# Editing a helical minibinder against an archaeal ArsR family regulator

The starting design was a 69-residue minibinder whose two helices lay against an ArsR family transcriptional regulator, or possibly one domain of it, from a Candidatus Bathyarchaeota archaeon.

Starting design: QSFASMLSKEQRELVKIGFEEFKKMLEEYLEENKGDKEKEKKARKYLKELEKEEKEFKKEDKKIEKAEQ

Target: MRFPAASGEKAKFQVAPKKRKGSELSVFKGREARLNRAIFEILATFSPQTKRELQKKVSKRRDLRGTYYASISKRMNCLETAGYVKEVKRERIKVESRASDYELRPKAHLAMTLDSITAENLLDVATDNSASILLLAIVNAIMSDG

This is the structural model for those sequences.
């Protein structure tokens, strides 16, 4: 069913640039979603990791086989700037720490938790206290910053 | 009593982001299920409860910010 003329009348004038409402947690959408998800899953399991260690593990995934180190390095820089990962310092072993280690920040844990939830699942378990339970889920996700 | 008081400033900002993302999730659900009155009613009720929790959290956040000065 198509309405070529009617579908564009009011919607066209209402479709303004979405500058004022950027999603802070869009990391699992778009072209880089697959790579971002793999990195988060690896860091959630094997924290901390160097960029090289990440590249090796990412490249073992069938859908990401052949991912270059440069791609990992660029992706990690973007994730760090966006607040999802942080560099871990090795103050006691200065010379032996040849490469920086990385770990997830609480923002990454929050993003992973929210990605695992659908509106359907949320509404299936909805009760009188459902919004308070969601708050607790958010808090639980972000308390992993240790 | 407040969960906000157990969180750092950075963590409180993340909670606000969490509320925004859940609201967006429910708003998308409402759009996807336009015409289904049962689903719309349930989602709107939940969204209203979520907005209430968000307002209460932001209120406590402001109190904590003020006390830190």
């Amino acid at each position: 069913m198509r309405f070529p003329a009617a579908s564009g009348e009011k919607a066209k004038f209402q479709v303004a640039p979405k500058k004022r409402k950027g999603s802070e947690l869009s990391v699992f959408k778009g072209r880089e979603a697959r790579l971002n998800r793999a990195i988060f899953e690896i860091l959630a399991t094997f924290s901390p990791q160097t960029k090289r260690e990440l590249q090796k593990k990412v490249s073992k995934r069938r859908d990401l086989r052949g991912t270059y180190y440069a791609s990992i390095s660029k992706r990690m820089n973007c994730l760090e700037t966006a607040g999802y990962v942080k560099e871990v310092k090795r103050e006691r072993i200065k010379v032996e720490s040849r490469a920086s280690d990385y770990e997830l920040r609480p923002k990454a844990h929050l993003a992973m938790t929210l990605d695992s939830i659908t509106a359907e699942n949320l509404l299936d378990v909805a009760t009188d206290n459902s919004a308070s339970i969601l708050l607790l889920a958010i808090v639980n996700a972000i308390m992993s910053d240790g | 009593q407040s969960f906000a008081s157990m969180l750092s400033k950075e963590q409180r900002e993340l909670v606000k982001i969490g509320f925004e993302e859940f609201k967006k999730m429910l708003e998308e659900y409402l759009e996807e299920n336009k015409g289904d009155k049962e689903k719309e009613k349930k989602a709107r009720k939940y969204l209203k409860e979520l907005e209430k929790e968000e307002k209460e959290f932001k209120k406590e956040d402001k109190k904590i910010e003020k006390a830190e000065q």

Helix 1 ran along a largely hydrophobic surface that included target Leu114, Ile117, Leu135 and Ile138, while helix 2 met the stretch from target Leu122 to Leu134. All structures and outcomes here were computed by prediction, and none was measured in an experiment. Each step was made on the best design so far, called the current lead, and compared with it.

## Step 1: Glu28Gln

Binder Glu28, in helix 1, only grazed target Lys29. Removing its charge was expected to make little difference, and the starting design remained the current lead. Gln28 had no consistent partner, but there had apparently been little to lose.

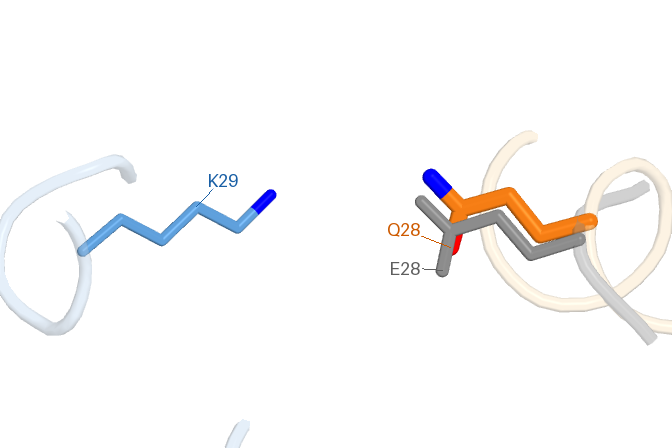
Glu28Gln near target Lys29, with the old side chain in gray, the new one in orange and the target in blue. Each close-up shows one of several predicted models, with close polar atoms joined by dashes; the discussion ignores those that don't recur across predictions.

## Step 2: Phe22Leu + Lys42Arg

Phe22 in helix 1 lay against target Leu114, Ile117, Leu134 and Ile138. Lys42 in helix 2 touched target Leu123 and hydrogen-bonded to its backbone. The pair was expected to help and was carried forward.

Leu22 now met target Leu135, and Arg42 kept the lysine's contacts while adding a salt bridge to target Asp124. The binder shifted, with the start of helix 1 leaving target Arg105 and Ile142 for target Val139 and Met143. The smaller leucine may have let the helix settle differently, although neither edit was tested alone.

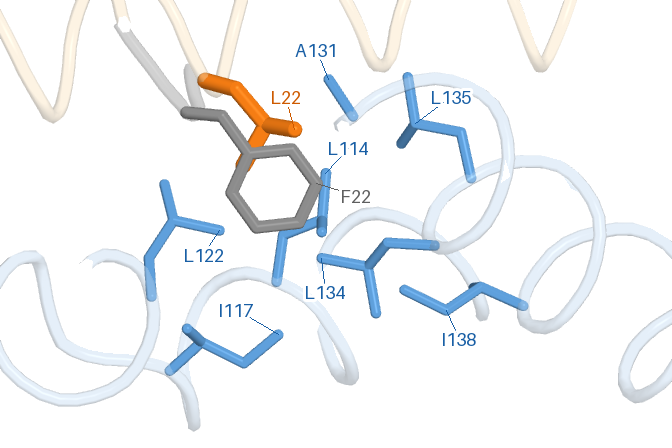
Phe22Leu among target Leu114, Ile117, Leu134, Leu135 and Ile138.

## Step 3: Val15Met

In helix 1, Val15 rested on target Leu135 and Val139. Methionine here was expected to help, and it joined the current lead. It kept both contacts and reached target Leu136, while binder Met25 gained target Thr118. The longer, flexible side chain probably covered this hydrophobic patch more fully.

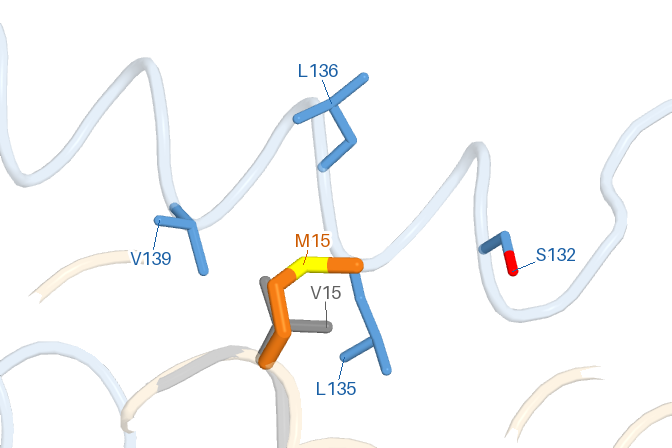
Val15Met beside target Leu135, Leu136 and Val139.

## Step 4: Lys24Asp + Lys39Arg

Lys24 in helix 1 brushed target Gly22, and Lys39 in helix 2 formed a salt bridge with target Glu120. No real change was expected, so neither edit was kept. Asp24 gained a salt bridge to target Arg20 and a hydrogen bond to target Ser23, and Arg39 preserved the existing bridge. Polar contacts with a loop may barely repay the cost of displacing water.

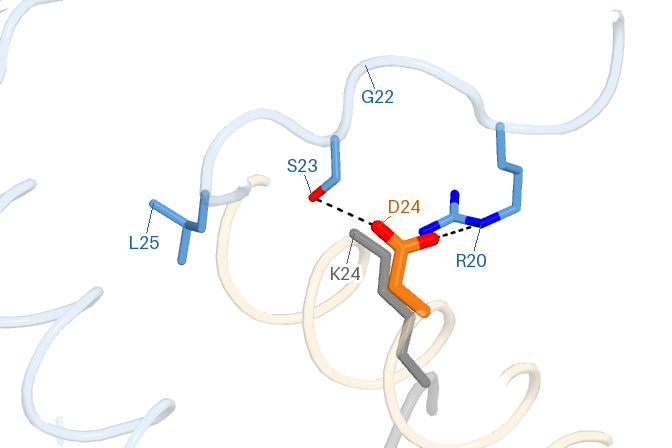
Lys24Asp near target Arg20, Gly22 and Ser23.

## Step 5: Arg42Val

Binder Arg42 held target Leu123 through packing and a backbone hydrogen bond, and paired with target Asp124. Valine was expected to hurt and was dropped. Only the packing survived, and the binder shifted, with its Glu10 moving from target Met143 back to target Arg105. A short, nonpolar side chain seemed unable to anchor this part of helix 2.

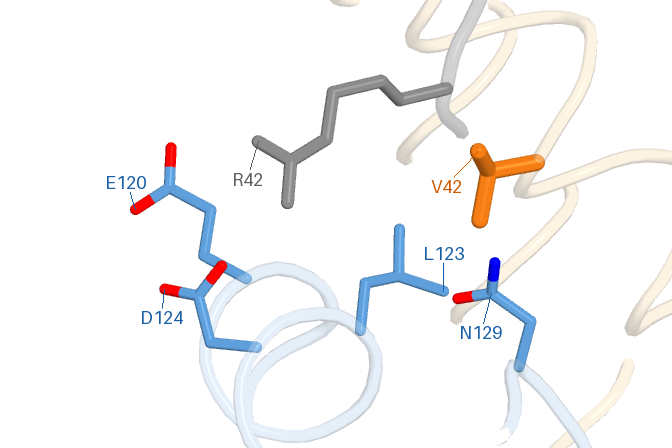
Arg42Val beside target Leu123 and Asp124.

## Step 6: Tyr46Phe + Glu53Arg

In helix 2, Tyr46 sat against target Leu122, Leu123, Ala126 and Ala131 and hydrogen-bonded to the target backbone at Asn129 and Ala131. Binder Glu53 bonded to the backbone of target Ala131 and Ser132 and to that serine's side chain. Together the edits were expected to hurt greatly, and they were discarded.

Phe46 kept most of the packing without the hydrogen bonds, and Arg53 found no stable contact. Glutamate can accept bonds from exposed backbone amides at the start of a helix, whereas arginine cannot. That may explain the loss, though this step did not separate the edits.

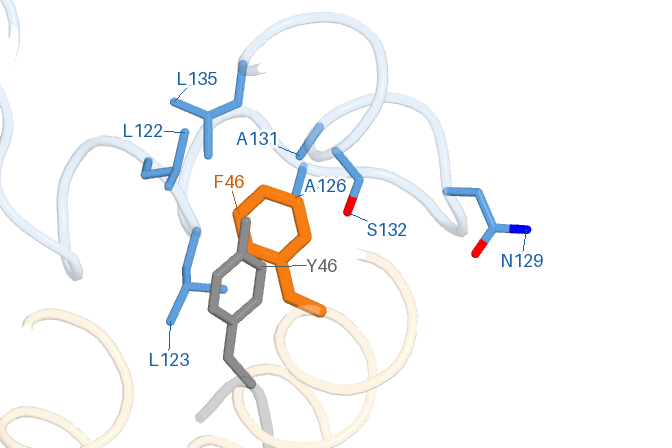
Tyr46Phe among target Leu122, Leu123, Ala126, Asn129 and Ala131.

## Step 7: Gln11Ile + Met15Ala

Gln11 in helix 1 contacted target Val139 and Met143, and one turn later Met15 covered target Leu135, Leu136 and Val139. The combination was expected to hurt severely, leaving the current lead in place. Ile11 met target Pro106 and Ile142 instead, Ala15 scarcely reached target Val139, and binder Leu14 lost that valine. Uncovering the hydrophobic patch was a plausible cause, but Ile11 may have contributed.

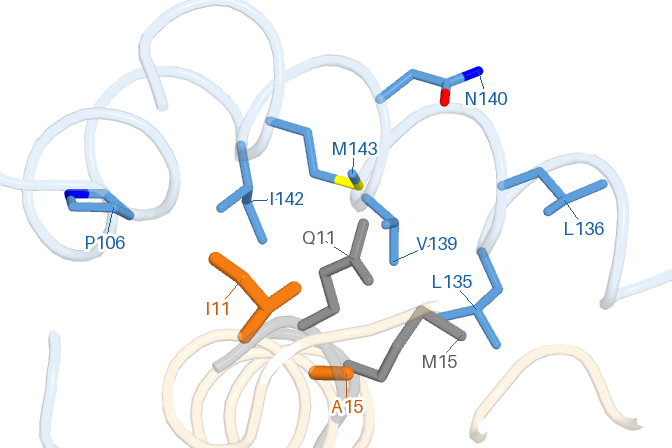
Gln11Ile + Met15Ala near target Pro106, Leu135, Leu136, Val139, Ile142 and Met143.

## Step 8: Glu10Leu

Early in helix 1, Glu10 leaned on target Met143. Leucine was expected neither to help nor to hurt and was not adopted. It touched the same methionine, suggesting that this contact needed no charge. Nearby, binder Gln11 gained a hydrogen bond to target Asn140, while binder Leu14 lost target Met143.

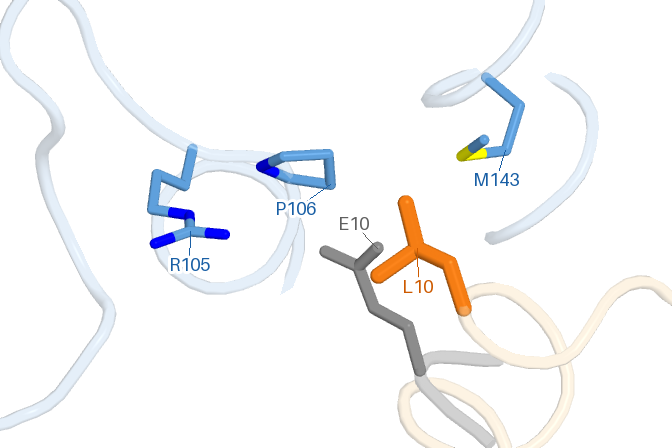
Glu10Leu near target Arg105, Pro106 and Met143.

## Step 9: Arg42Gln + Tyr46Trp

Arg42 tied helix 2 to target Leu123 and Asp124, with binder Tyr46 also on that leucine and bonded to the nearby backbone. These edits were expected to hurt and were set aside.

In a shifted pose, Gln42 bonded to the backbone of target Thr127. Trp46 kept the bond to target Asn129 and reached target Ser130 and Leu134, but neither new residue touched target Leu123. The lost positive charge, the bulkier ring or both may have displaced the helix.

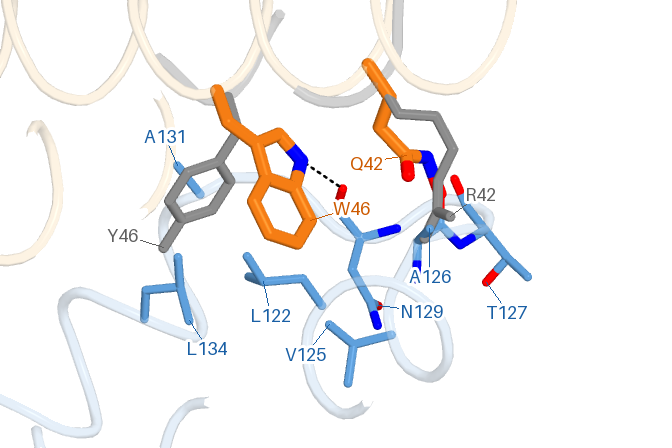
Arg42Gln + Tyr46Trp near target Leu122, Thr127, Asn129 and Leu134, with the old binder overlaid on the new pose.

## Step 10: Phe3Met + Lys24Val

Phe3, in the binder's opening loop, touched target Leu136, while binder Lys24 skimmed target Gly22. The expected effect was negligible, and the current lead stood. Met3 contacted target Ser132 and Leu136, and Val24 made only glancing contacts around target Gly22. Both positions appeared peripheral.

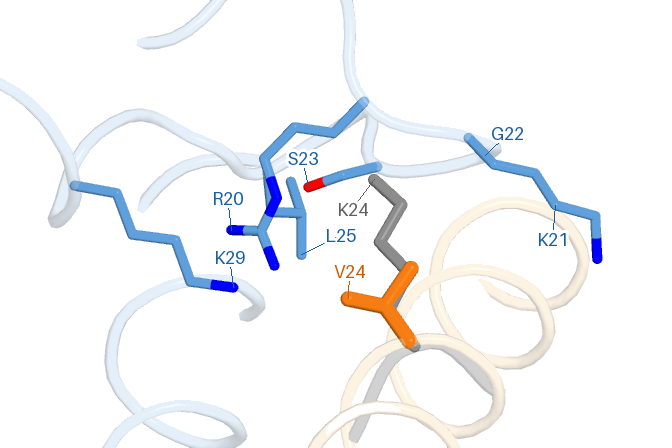
Lys24Val beside target Arg20, Lys21, Gly22, Ser23 and Lys29.

## Step 11: Ile17Leu + Glu21His

Midway along helix 1, Ile17 contacted target Leu25 and Leu110, and Glu21 lay on target Leu25 and Leu114. Expected to help, the edited design became the current lead.

Leu17 met target Glu24, Leu25 and Lys107. His21 kept target Leu114 and hydrogen-bonded to target Ser23, which binder Glu20 now touched too. A ring that can both pack and hydrogen-bond may suit this partly hydrophobic edge better than a carboxylate, but the gain belonged to the pair.

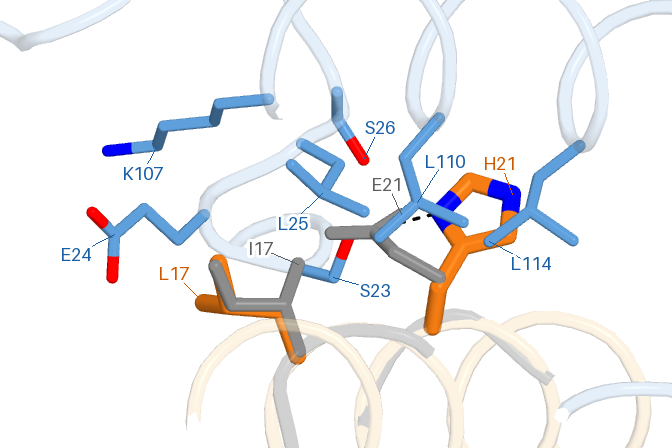
Ile17Leu + Glu21His among target Ser23, Glu24, Leu25, Lys107 and Leu114.

## Step 12: Glu20Asp + Met25Leu

In helix 1, Glu20 touched target Ser23 close to the like charge of target Glu24, and Met25 lay on target Ile117, Thr118 and Ala119. The edits were expected to be neutral and were not retained. Asp20 largely withdrew from the target, while the new leucine kept the methionine's partners and seemed an adequate substitute.

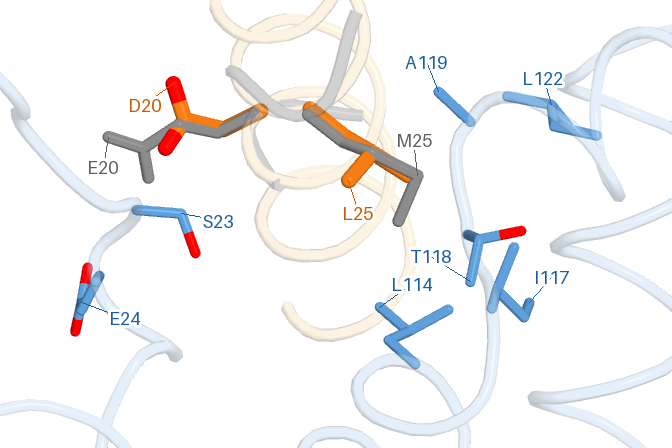
Glu20Asp + Met25Leu near target Ser23, Glu24, Ile117, Thr118 and Ala119.

## Step 13: Glu20Asp

Binder Glu20, beside target Ser23 and Glu24, was next shortened on its own. This was expected to change little, and glutamate stayed. Asp20 hardly reached either neighbor, so any relief of repulsion may have been offset by lost packing.

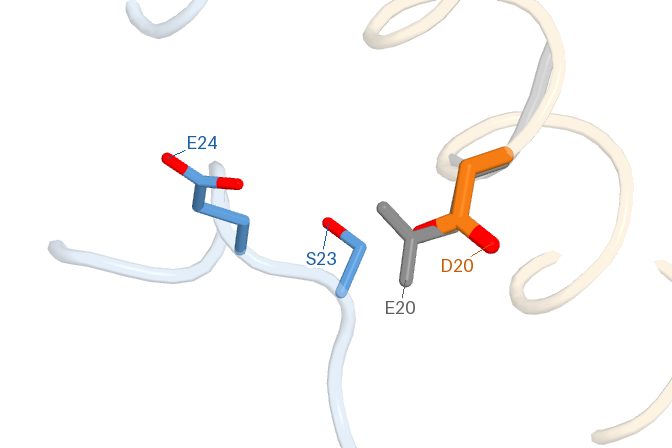
Glu20Asp beside target Ser23 and Glu24.

## Step 14: Leu26Phe

Leu26 in helix 1 rested against target Leu122 and Leu123. With no clear effect expected, phenylalanine was passed over. The ring added target Ala119, but binder Tyr46 lost its hydrogen bonds to the target backbone. The extra bulk apparently rearranged contacts without improving the fit.

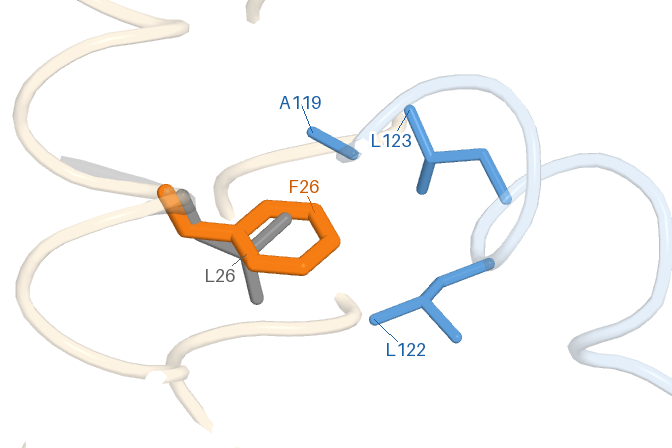
Leu26Phe against target Ala119, Leu122 and Leu123.

## Step 15: Tyr46Phe

This edit removed only the hydroxyl of binder Tyr46, which bonded to the backbone of target Asn129 and Ala131. It was expected to be roughly neutral, and the current lead kept tyrosine. Phe46 still lay against target Leu122, Leu123, Ala126 and Ala131, so the ring seemed to matter more than the hydroxyl. This pointed to Glu53Arg as the main liability in step 6, although the current lead had changed in between.

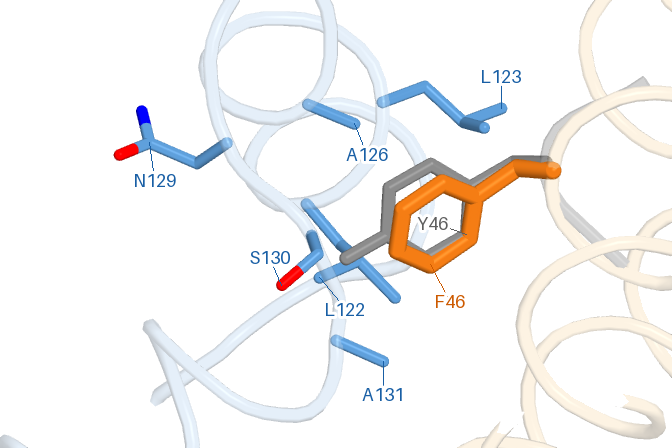
Tyr46Phe beside target Leu122, Leu123, Ala126, Asn129 and Ala131.

## Step 16: Lys24Glu + Leu50Met

Binder Lys24 by now touched target Ser23, and Leu50 in helix 2 touched target Ala131. Neither benefit nor harm was expected from the pair, which was left out. The new glutamate formed a salt bridge with target Arg20, and Met50 stayed on the alanine. As in step 4, that bridge appeared to add little.

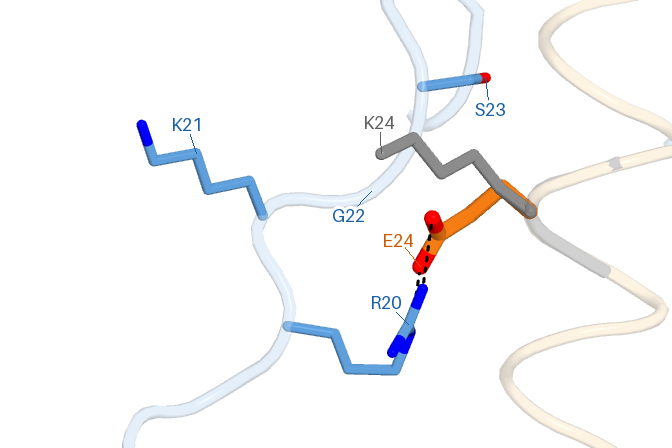
Lys24Glu near target Arg20, Gly22 and Ser23.

## Step 17: Glu10Gln + Tyr29Phe

Toward opposite ends of helix 1, Glu10 touched target Met143, and Tyr29 lay on target Ala119, Glu120 and Leu123, hydrogen-bonding to that glutamate. The edits were expected to have little effect and were not carried forward. Both new residues preserved the packing, suggesting that the lost hydrogen bond was dispensable.

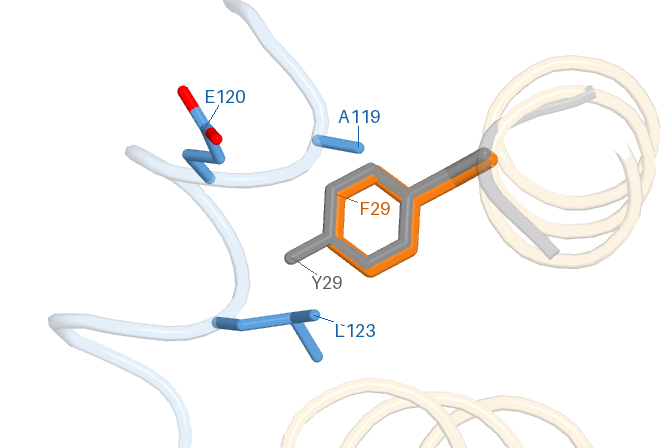
Tyr29Phe against target Ala119, Glu120 and Leu123.

## Step 18: Lys24Glu + Arg42Lys

Binder Lys24 lay against target Ser23, and binder Arg42 engaged target Leu123 and Asp124. Essentially no change was expected, and the current lead remained. The new glutamate touched target Gly22, while Lys42 kept the packing and salt bridge without the backbone hydrogen bond. Either positive residue seemed to serve, hinting that Phe22Leu mattered more in step 2.

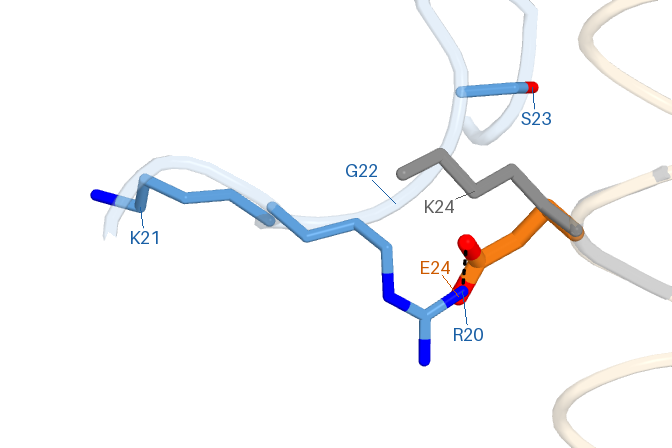
Lys24Glu beside target Arg20, Lys21, Gly22 and Ser23.

## Final design: Val15Met + Ile17Leu + Glu21His + Phe22Leu + Lys42Arg

The best design was the one from step 11. Relative to the start, its edits were together expected to help greatly, and its interface was predicted with confidence.

Final design: QSFASMLSKEQRELMKLGFEHLKKMLEEYLEENKGDKEKEKRARKYLKELEKEEKEFKKEDKKIEKAEQ

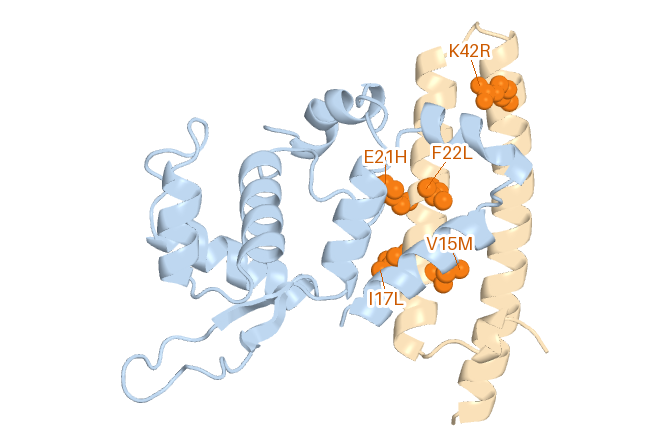
The whole final complex, with the target in pale blue, the binder in pale orange and side chains that differ from the start as orange spheres.

## What the target wants from a binder

Along helix 1, the predictions favored a long hydrophobic side chain at position 15, covering target Leu135, Leu136 and Val139 alongside binder Gln11 and Leu14. They also favored Leu22, introduced with Arg42, and the pairing of Leu17 with His21 against the target loop around Ser23.

On helix 2, they favored a long, positive residue at position 42 for target Leu123 and Asp124, tyrosine or phenylalanine at 46, and glutamate at 53 to bond with target Ala131 and Ser132.

Binder positions 3, 10, 20, 24, 25, 26, 28, 29, 39 and 50 tolerated the edits tried without predicted gain, even where new salt bridges formed. The predictions argued against Arg42Val and Arg42Gln + Tyr46Trp, and most strongly against the pairs that shortened Met15 to alanine or reversed the charge of Glu53.